Biochemist: The target is the peptidoglycan-binding protein from Streptomyces, possibly only one domain of it: MDLKKIAGAAVTAAMLAGLTTVATATNASAANNCFGYWYANSDLAPHTYWVPNHNLSYDPSNEDDCVIVLQQELNQAYGAGLATDGYFGRQTLNWVNRFQGDFHCAGGVDGIVGPNTFSCLDWATGNHQGV
The binder we start from is a nanobody: QVQLVESGGGVVQPGRSLRLSCAASGSISGIVLMGWYRQAPGKQRELVASITVKYGRTNYADSVKGRFTISRDNSKNTMYLQMNSLKPEDTAVYYCYAIAVETDSSGDKDTVDYWGQGTQVTVSS

The predicted pose of the binder on its target:
């Protein structure tokens, strides 16, 4: 059973077999086309996290609904005040780099949000967690 | 500005316990992460443990997992490190640190790192 989007209230939703996702409470319409999967990260507790199905990186010209989720989680982690507009611009990049260093995410500081960085952010914010 | 003051260091025998404290004061509302680093003589400063302020997520160096516990008392703005089963290789100066989000003169947000003065922990017979 696939959960493909974050629902209309700012709440992260639950999971069943296959591909699962969780709804966030803060900007329900912003991530309609963000798809992901449950990623096993044995270095974090809990050990599974929902992550986007692709890497997120600097691309200020192209909107990505998964970047909206990234920006929301960075705002939760830091109170950063990022626009949650889905454009991975310079401000989003700066906060990603800062997060990767501050929270000691696997893969170091490279400005690229793959499964290790995204699960690290989920872990730090308490979002999108499995068991 | 943020001030960090460590306490609780001392000399103990191997296998014993100590509890370190770090009190944060000043403009502390922006602190998002606190932790402990240590530096033994002739070595580089290394992460021991960290804790996120909002959600209480903890991270530990492999060398201390299962022996050390980091915690924070939200009401006192104080972080603790419970150090059990101490070994001679735990001997070091232990530094409290914090990462705060602060607004610069342009209205932009950025992070600032703060460090305590350090407290000596010595594990010897």
């Amino acid at each position: 059973m696939d959960l493909k989007k974050i629902a209309g209230a700012a709440v992260t939703a639950a999971m069943l077999a296959g591909l699962t996702t969780v709804a966030t409470a803060t900007n329900a319409s912003a991530a309609n086309n963000c798809f992901g999967y449950w990623y096993a990260n044995s270095d974090l507790a809990p050990h599974t996290y929902w992550v986007p199905n692709h890497n997120l990186s600097y691309d200020p010209s192209n909107e990505d609904d998964c970047v909206i989720v990234l920006q929301q989680e960075l705002n939760q982690a830091y109170g950063a005040g990022l626009a949650t507009d889905g454009y991975f611009g310079r401000q989003t990049l700066n906060w990603v780099n800062r997060f990767q260093g501050d929270f000691h995410c696997a893969g170091g500081v490279d400005g690229i949000v793959g499964p290790n960085t995204f699960s690290c952010l989920d872990w730090a914010t308490g979002n999108h967690q499995g068991v | 500005q943020v001030q960090l003051v460590e306490s609780g260091g001392g000399v103990v025998q191997p296998g014993r316990s100590l509890r370190l404290s770090c009190a944060a004061s000043g403009s502390i509302s922006g602190i998002v992460l606190m932790g402990w680093y240590r530096q033994a003589p002739g070595k580089q400063r290394e992460l021991v443990a960290s804790i996120t302020v909002k959600y209480g997520r903890t991270n530990y160096a492999d060398s201390v997992k299962g022996r050390f516990t980091i915690s924070r008392d939200n009401s006192k703005n104080t972080m603790y490190l419970q150090m059990n089963s101490l070994k001679p290789e735990d001997t070091a100066v232990y530094y409290c640190y914090a990462i705060a989000v602060e607004t610069d003169s342009s209205g932009d947000k950025d992070t600032v790192d703060y460090w305590g003065q350090g407290t000596q922990v010595t594990v010897s017979s």
Both chains are numbered sequentially from their first residue, not by an antibody scheme. Where do the two meet?

Structural biologist: On a mostly helical patch of the target, rich in aromatics: Tyr78, Trp95, Phe103 and Trp123, with His104 at the edge. Arg98 and Asp102 supply opposite charges, and Ala124 and Thr125 close one side. In the binder's CDR1, Val32 packs on the target's Tyr78 and Leu33 on its Phe103. In CDR2, Arg57 reaches Trp123, Ala124 and Gln129. In CDR3, Val101 and Thr111 lie against Tyr78 and Trp95, Lys109 hydrogen-bonds to the backbone of Gly79, and Asp113 forms a salt bridge with Arg98. Keep in mind that the poses and the binding calls alike are computed; nobody has measured them.

Biochemist: Start with Y55T. Tyr55 is in CDR2 and packs on the target's Thr125. Is the swap expected to increase the binder's affinity?

Structural biologist: No; no change is expected, so the starting design remains the incumbent. Thr55 still packs on Thr125, and its side chain gains a hydrogen bond to the backbone of the target's Ala124. That new polar contact may make up for the lost aromatic ring.

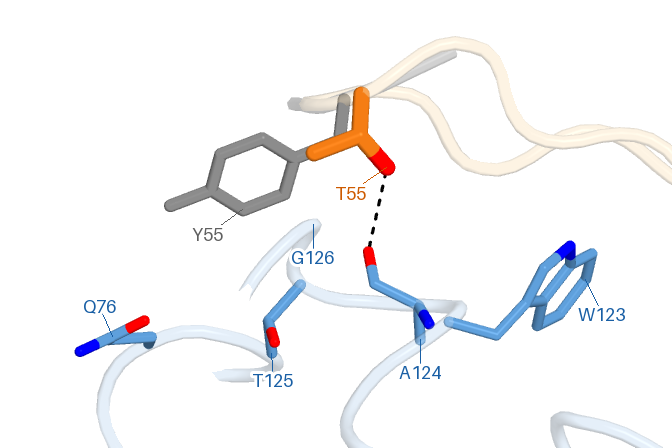
Close-up of Y55T, with the old side chain gray, the new one orange and the target's Gln76, Trp123, Ala124, Thr125 and Gly126 blue. Dashes in these pictures mark polar contacts in a single prediction; some don't hold up in repeat predictions, and the text doesn't count them.

Biochemist: Next, a triple mutant: V32R, K54R and T111D. Val32 packs on the target's Tyr78, and Lys54 only grazes Gln76. Thr111 packs on Tyr78, Trp95 and Arg98 and also hydrogen-bonds to Arg98. Might this variant be expected to bind more poorly?

Structural biologist: Yes, far poorer binding is expected, and the incumbent stays. The model can't place the new side chains reliably, so there are no new contacts to read. One plausible factor is that V32R and T111D put charges where the binder had been packing on aromatics, but the three swaps can't be separated.

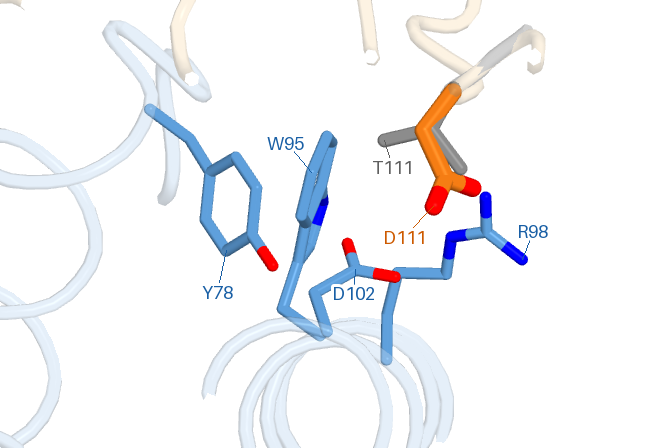
Close-up of T111D, laid onto the earlier design's pose, beside the target's Tyr78, Trp95, Arg98 and Asp102.

Biochemist: Another triple: T58R, V101M and D110L. Val101 packs on the target's Tyr78 and Trp95, while Thr58 and Asp110 sit at the fringe, near Trp123 and Trp95 respectively. Is the binder improved?

Structural biologist: It appears not; binding is predicted to worsen, and the incumbent stays. Again the pose is too uncertain to give contacts. Val101 is the only one of the three with a substantial contact to lose, which makes V101M a suspect, but nothing here isolates it.

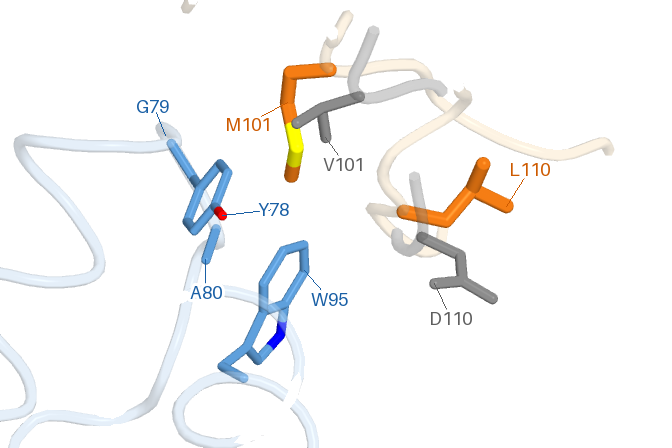
Close-up of V101M and D110L near the target's Tyr78, Gly79, Ala80 and Trp95.

Biochemist: Now a single swap in CDR1, L33I. Leu33 packs on the target's Phe103. Will the target be bound less tightly?

Structural biologist: No, more tightly, according to the prediction. L33I is kept, and the incumbent now carries Ile33. The new side chain packs on Asp102 as well as Phe103. Leucine and isoleucine are equally greasy and equal in size, so the benefit probably comes from the different branching, which fits this spot better.

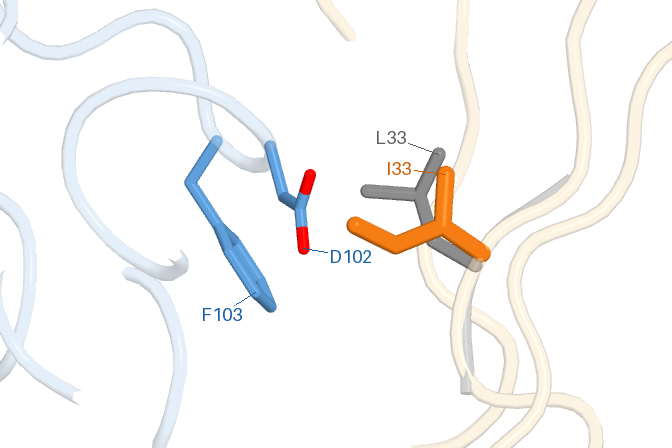
Close-up of L33I beside the target's Asp102 and Phe103.

Biochemist: On to R57N in CDR2. In this incumbent, Arg57 hydrogen-bonds to the backbone of the target's Trp123 and packs on its ring. Is binding lost?

Structural biologist: Yes, binding is predicted to decline sharply, so Arg57 stays. Oddly, Asn57 keeps both of those contacts. The losses are elsewhere: Ile33 leaves Asp102, and Val101 and Thr111 both leave Trp95. Tyr37 picks up His104 and Thr52 picks up Trp123, evidently without compensating. Perhaps the shorter, uncharged side chain no longer holds the binder in the same position.

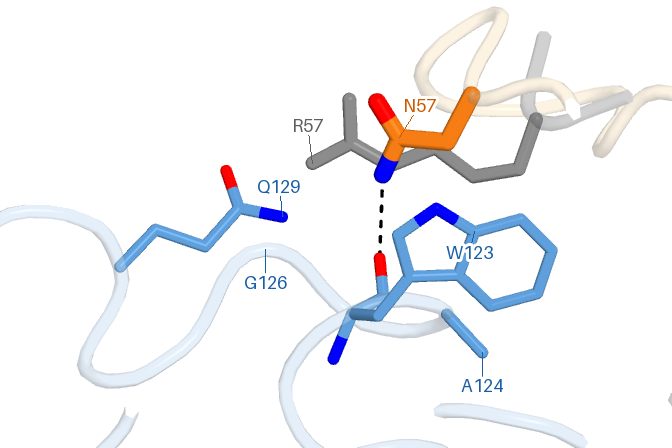
Close-up of R57N beside the target's Trp123, Ala124, Gly126 and Gln129.

Biochemist: Then S50R, N59D and K109R together. Ser50 lightly touches the target's His104, and Asn59 packs on it. Lys109 packs on Ala80 and hydrogen-bonds to the backbone of Gly79. Is this mutant expected to increase affinity?

Structural biologist: No; a large decrease is expected, and the incumbent is unchanged. No trustworthy placement comes out for any of the three new residues. K109R preserves the positive charge, so charge alone can't account for any harm it does, and the blame can't be divided among the swaps.

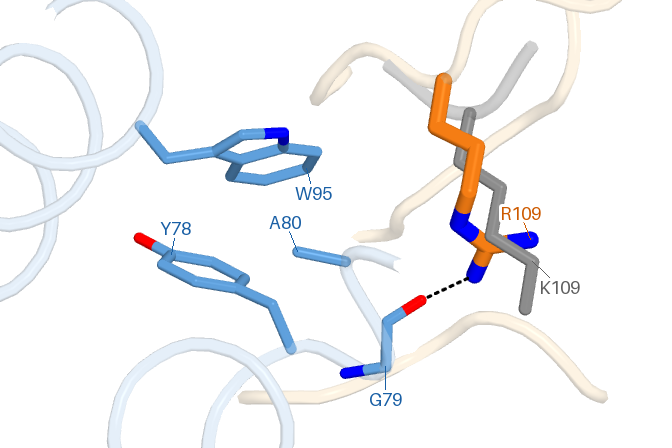
Close-up of K109R near the target's Tyr78, Gly79, Ala80 and Trp95.

Biochemist: Take D110V by itself. Asp110 is in CDR3, at the margin of the target's Trp95. Might it be expected to bind more poorly?

Structural biologist: No; binding should be similar, and the incumbent stays. Val110 makes the same marginal contact with Trp95. The neighbouring Lys109 loses its hydrogen bond to Gly79, yet the prediction hardly moves. Position 110 probably tolerates the change because it contributes so little contact.

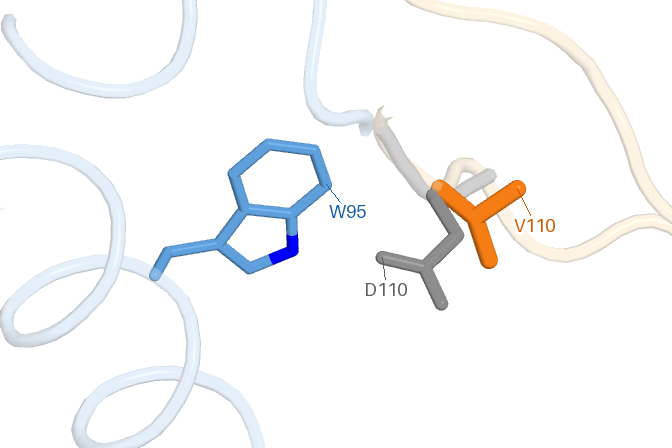
Close-up of D110V beside the target's Trp95.

Biochemist: Back to position 55, with Y55L. In the current incumbent, Tyr55 packs on the target's Thr125 and hydrogen-bonds to its backbone. Is the binder improved?

Structural biologist: It appears so, by the prediction. Y55L is kept, so the incumbent now has Ile33 and Leu55. Leu55 gives up the hydrogen bond but still packs on Thr125. A compact, greasy side chain seems to suit this spot, which would mean the hydrogen bond was worth little.

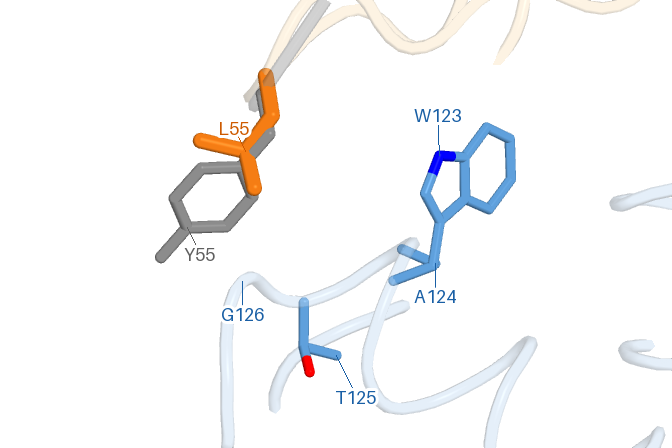
Close-up of Y55L beside the target's Trp123, Ala124, Thr125 and Gly126.

Biochemist: N59Q next. Asn59, at the end of CDR2, packs on the target's His104. Will the target be bound less tightly?

Structural biologist: No, equally tightly as far as the model can tell, and the incumbent holds. Gln59 reaches further: it packs on His104 and Trp123, and its side chain hydrogen-bonds to the backbone of Phe103. Those extra contacts bring no predicted gain, and the contacts themselves don't say why.

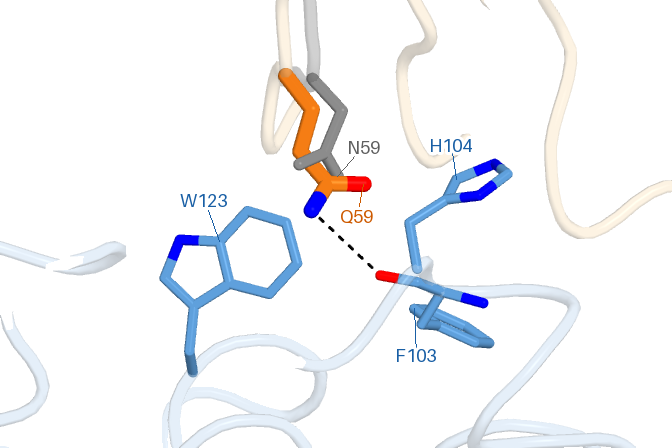
Close-up of N59Q beside the target's Phe103, His104 and Trp123.

Biochemist: In CDR3, I99P. Ile99 packs on the target's Asp102. Is binding lost?

Structural biologist: Yes, a steep decline is predicted, and Ile99 stays. The model gives no dependable position for Pro99. Proline stiffens the backbone, so the loop may be unable to settle into its earlier shape.

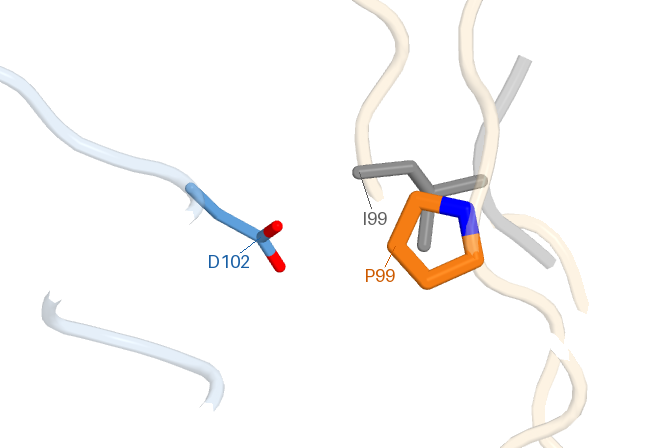
Close-up of I99P beside the target's Asp102.

Biochemist: N59D, this time alone. Asn59 still packs on the target's His104. Is the swap expected to increase affinity?

Structural biologist: No; a decrease is expected, and the incumbent keeps Asn59. Asp59 only skims Phe103 and His104, and the binder's Asp113 now sits close to the target's Asp102, like charge near like. Asparagine and aspartate are nearly the same size, so the added negative charge is the likely problem.

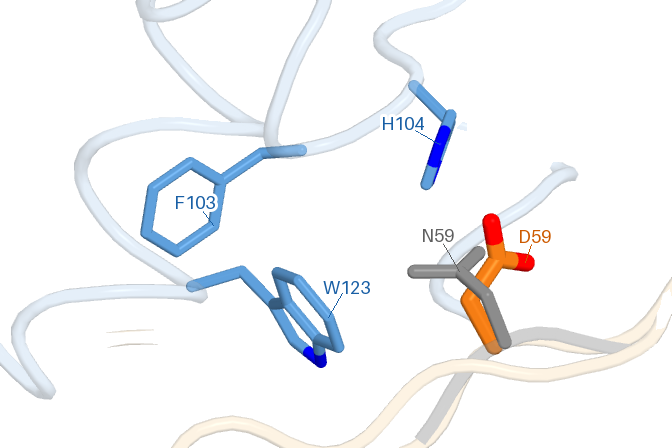
Close-up of N59D beside the target's Phe103, His104 and Trp123.

Biochemist: R57V, then. Arg57 still packs on the target's Trp123 and hydrogen-bonds to its backbone. Might this mutant be expected to bind more poorly?

Structural biologist: Yes, much poorer binding is expected, so Arg57 remains. Val57 has no reliable placement. Its side chain can't form a hydrogen bond, and like Asn57 it lacks arginine's length and charge.

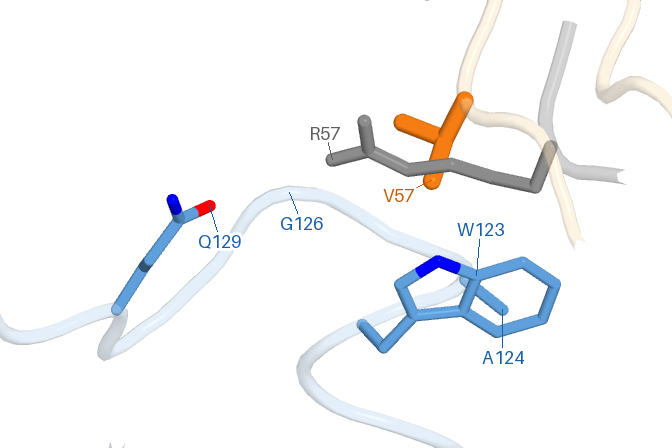
Close-up of R57V beside the target's Trp123, Ala124, Gly126 and Gln129.

Biochemist: And its neighbour, T58K? Thr58 has only a faint contact with the target's Trp123. Is the binder improved?

Structural biologist: It appears not; nothing changes in the prediction, and the incumbent stays. Lys58 has the same faint contact with Trp123. The side chain is probably too peripheral for its added charge to matter.

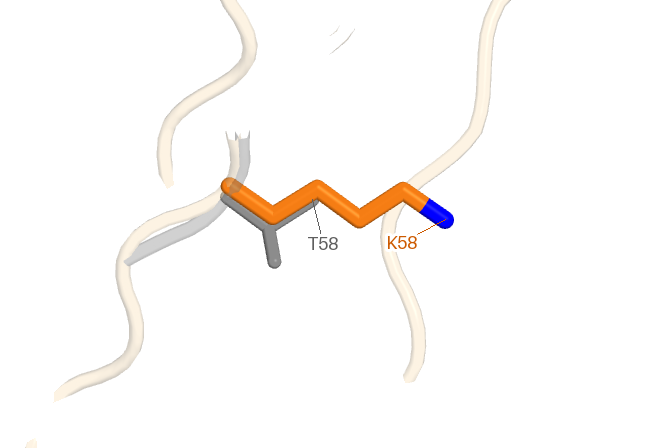
Close-up of T58K, with no target residue close enough to be drawn.

Biochemist: Position 55 again, with L55F. Leu55 packs on the target's Thr125. Will the target be bound less tightly?

Structural biologist: Yes, much less tightly, by the prediction, and Leu55 stays. Phe55 still packs on Thr125, so the contacts don't explain the drop. Nor is an aromatic ring ruled out in principle, since the starting design had tyrosine here.

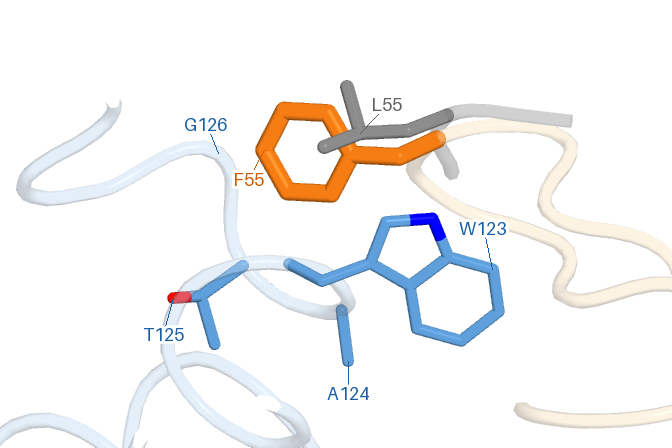
Close-up of L55F beside the target's Trp123, Ala124, Thr125 and Gly126.

Biochemist: Here's a CDR3 triple: Y97Q, I99P and T111V. Tyr97 has no steady contact with the target, and Ile99 packs on Asp102. Thr111 packs on Tyr78 and Trp95 and hydrogen-bonds to Arg98. Is binding lost?

Structural biologist: No, it's gained, the model predicts. All three swaps are kept, alongside Ile33 and Leu55. Gln97 still touches nothing steadily, and Pro99 packs on Asp102. Val111 trades the hydrogen bond for packing on Arg98, while holding on to Tyr78 and Trp95. Val32 also gains Phe103 and Lys109 gains Trp95, although Asn59 leaves His104 and Asp113 comes near Asp102.

Biochemist: But I99P was a steep loss on its own.

Structural biologist: Against that same incumbent, too. So Y97Q, T111V or both must make proline acceptable here. A greasy valine facing two aromatics is a sensible contributor, but no mutant isolates it.

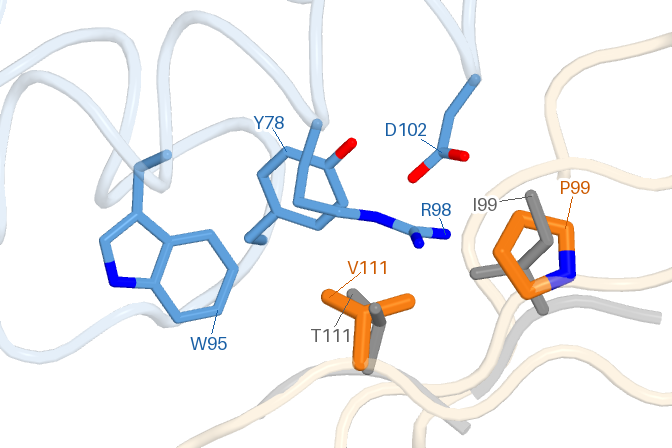
Close-up of T111V and I99P beside the target's Tyr78, Trp95, Arg98 and Asp102.

Biochemist: L55G, on this new incumbent. Leu55 packs on the target's Thr125. Is the swap expected to increase affinity?

Structural biologist: No; a decrease is expected, and Leu55 stays. Gly55 has no steady contact with the target, and Arg57 loses a hydrogen bond to Gln129, though Thr52 gains Trp123. With no side chain, glycine has nothing to pack on Thr125.

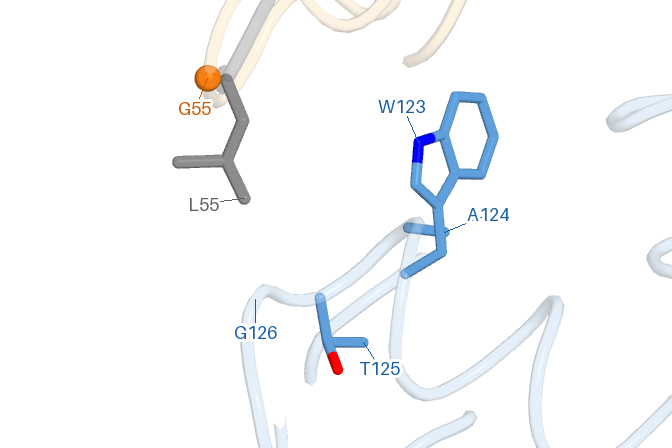
Close-up of L55G near the target's Trp123, Ala124, Thr125 and Gly126.

Biochemist: So which design stands at the end?

Structural biologist: The one with L33I, Y55L, Y97Q, I99P and T111V. It is predicted to bind far better than the starting design, and its modelled interface is confident. Whether it binds in reality is unknown.
The final sequence: QVQLVESGGGVVQPGRSLRLSCAASGSISGIVIMGWYRQAPGKQRELVASITVKLGRTNYADSVKGRFTISRDNSKNTMYLQMNSLKPEDTAVYYCQAPAVETDSSGDKDVVDYWGQGTQVTVSS

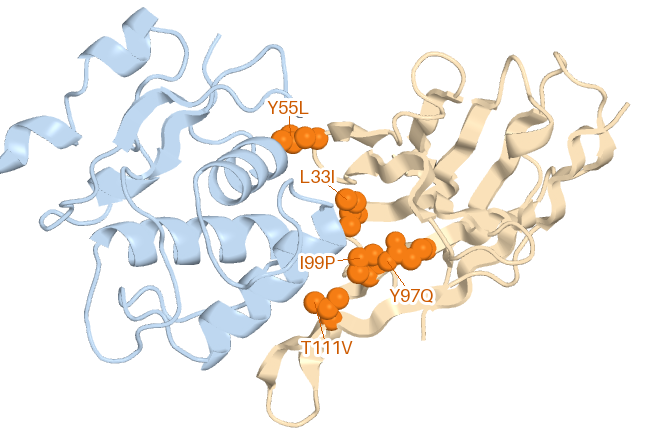
The whole final complex, with the target pale blue, the binder pale orange and the side chains that differ from the start shown as orange spheres.

Biochemist: What does this target want from a binder, then?

Structural biologist: The predictions favor greasy, well-fitted side chains against its aromatic patch. At 33, isoleucine is preferred to leucine, over the target's Phe103 and Asp102. At 55, against Thr125, leucine does best: tyrosine and threonine are workable, while glycine and phenylalanine are worse, the latter for no visible reason. Val32 and Val101 pack on Tyr78, and the mutants that replaced them fared badly, though always with other swaps alongside.

Biochemist: And the polar positions?

Structural biologist: Keep Arg57 by Trp123, since both asparagine and valine there are predicted to cost a great deal. At 59, stay neutral: asparagine and glutamine look equivalent, and aspartate is worse. Lys109, by Gly79 and Trp95, and Asp113, paired with Arg98, look worth keeping from their contacts, but 109 was changed only in a group and 113 never was. Be wary of adding further negative charge near Asp102.

Biochemist: What about the rest of CDR3, and the fringe?

Structural biologist: Valine at 111 suits Tyr78 and Trp95 on paper, but its support comes from a combined mutant. Proline at 99 is favored only in that same company and should be avoided alone. Positions 58 and 110 accept lysine and valine respectively without predicted gain or loss, so they leave some freedom but offer little obvious leverage.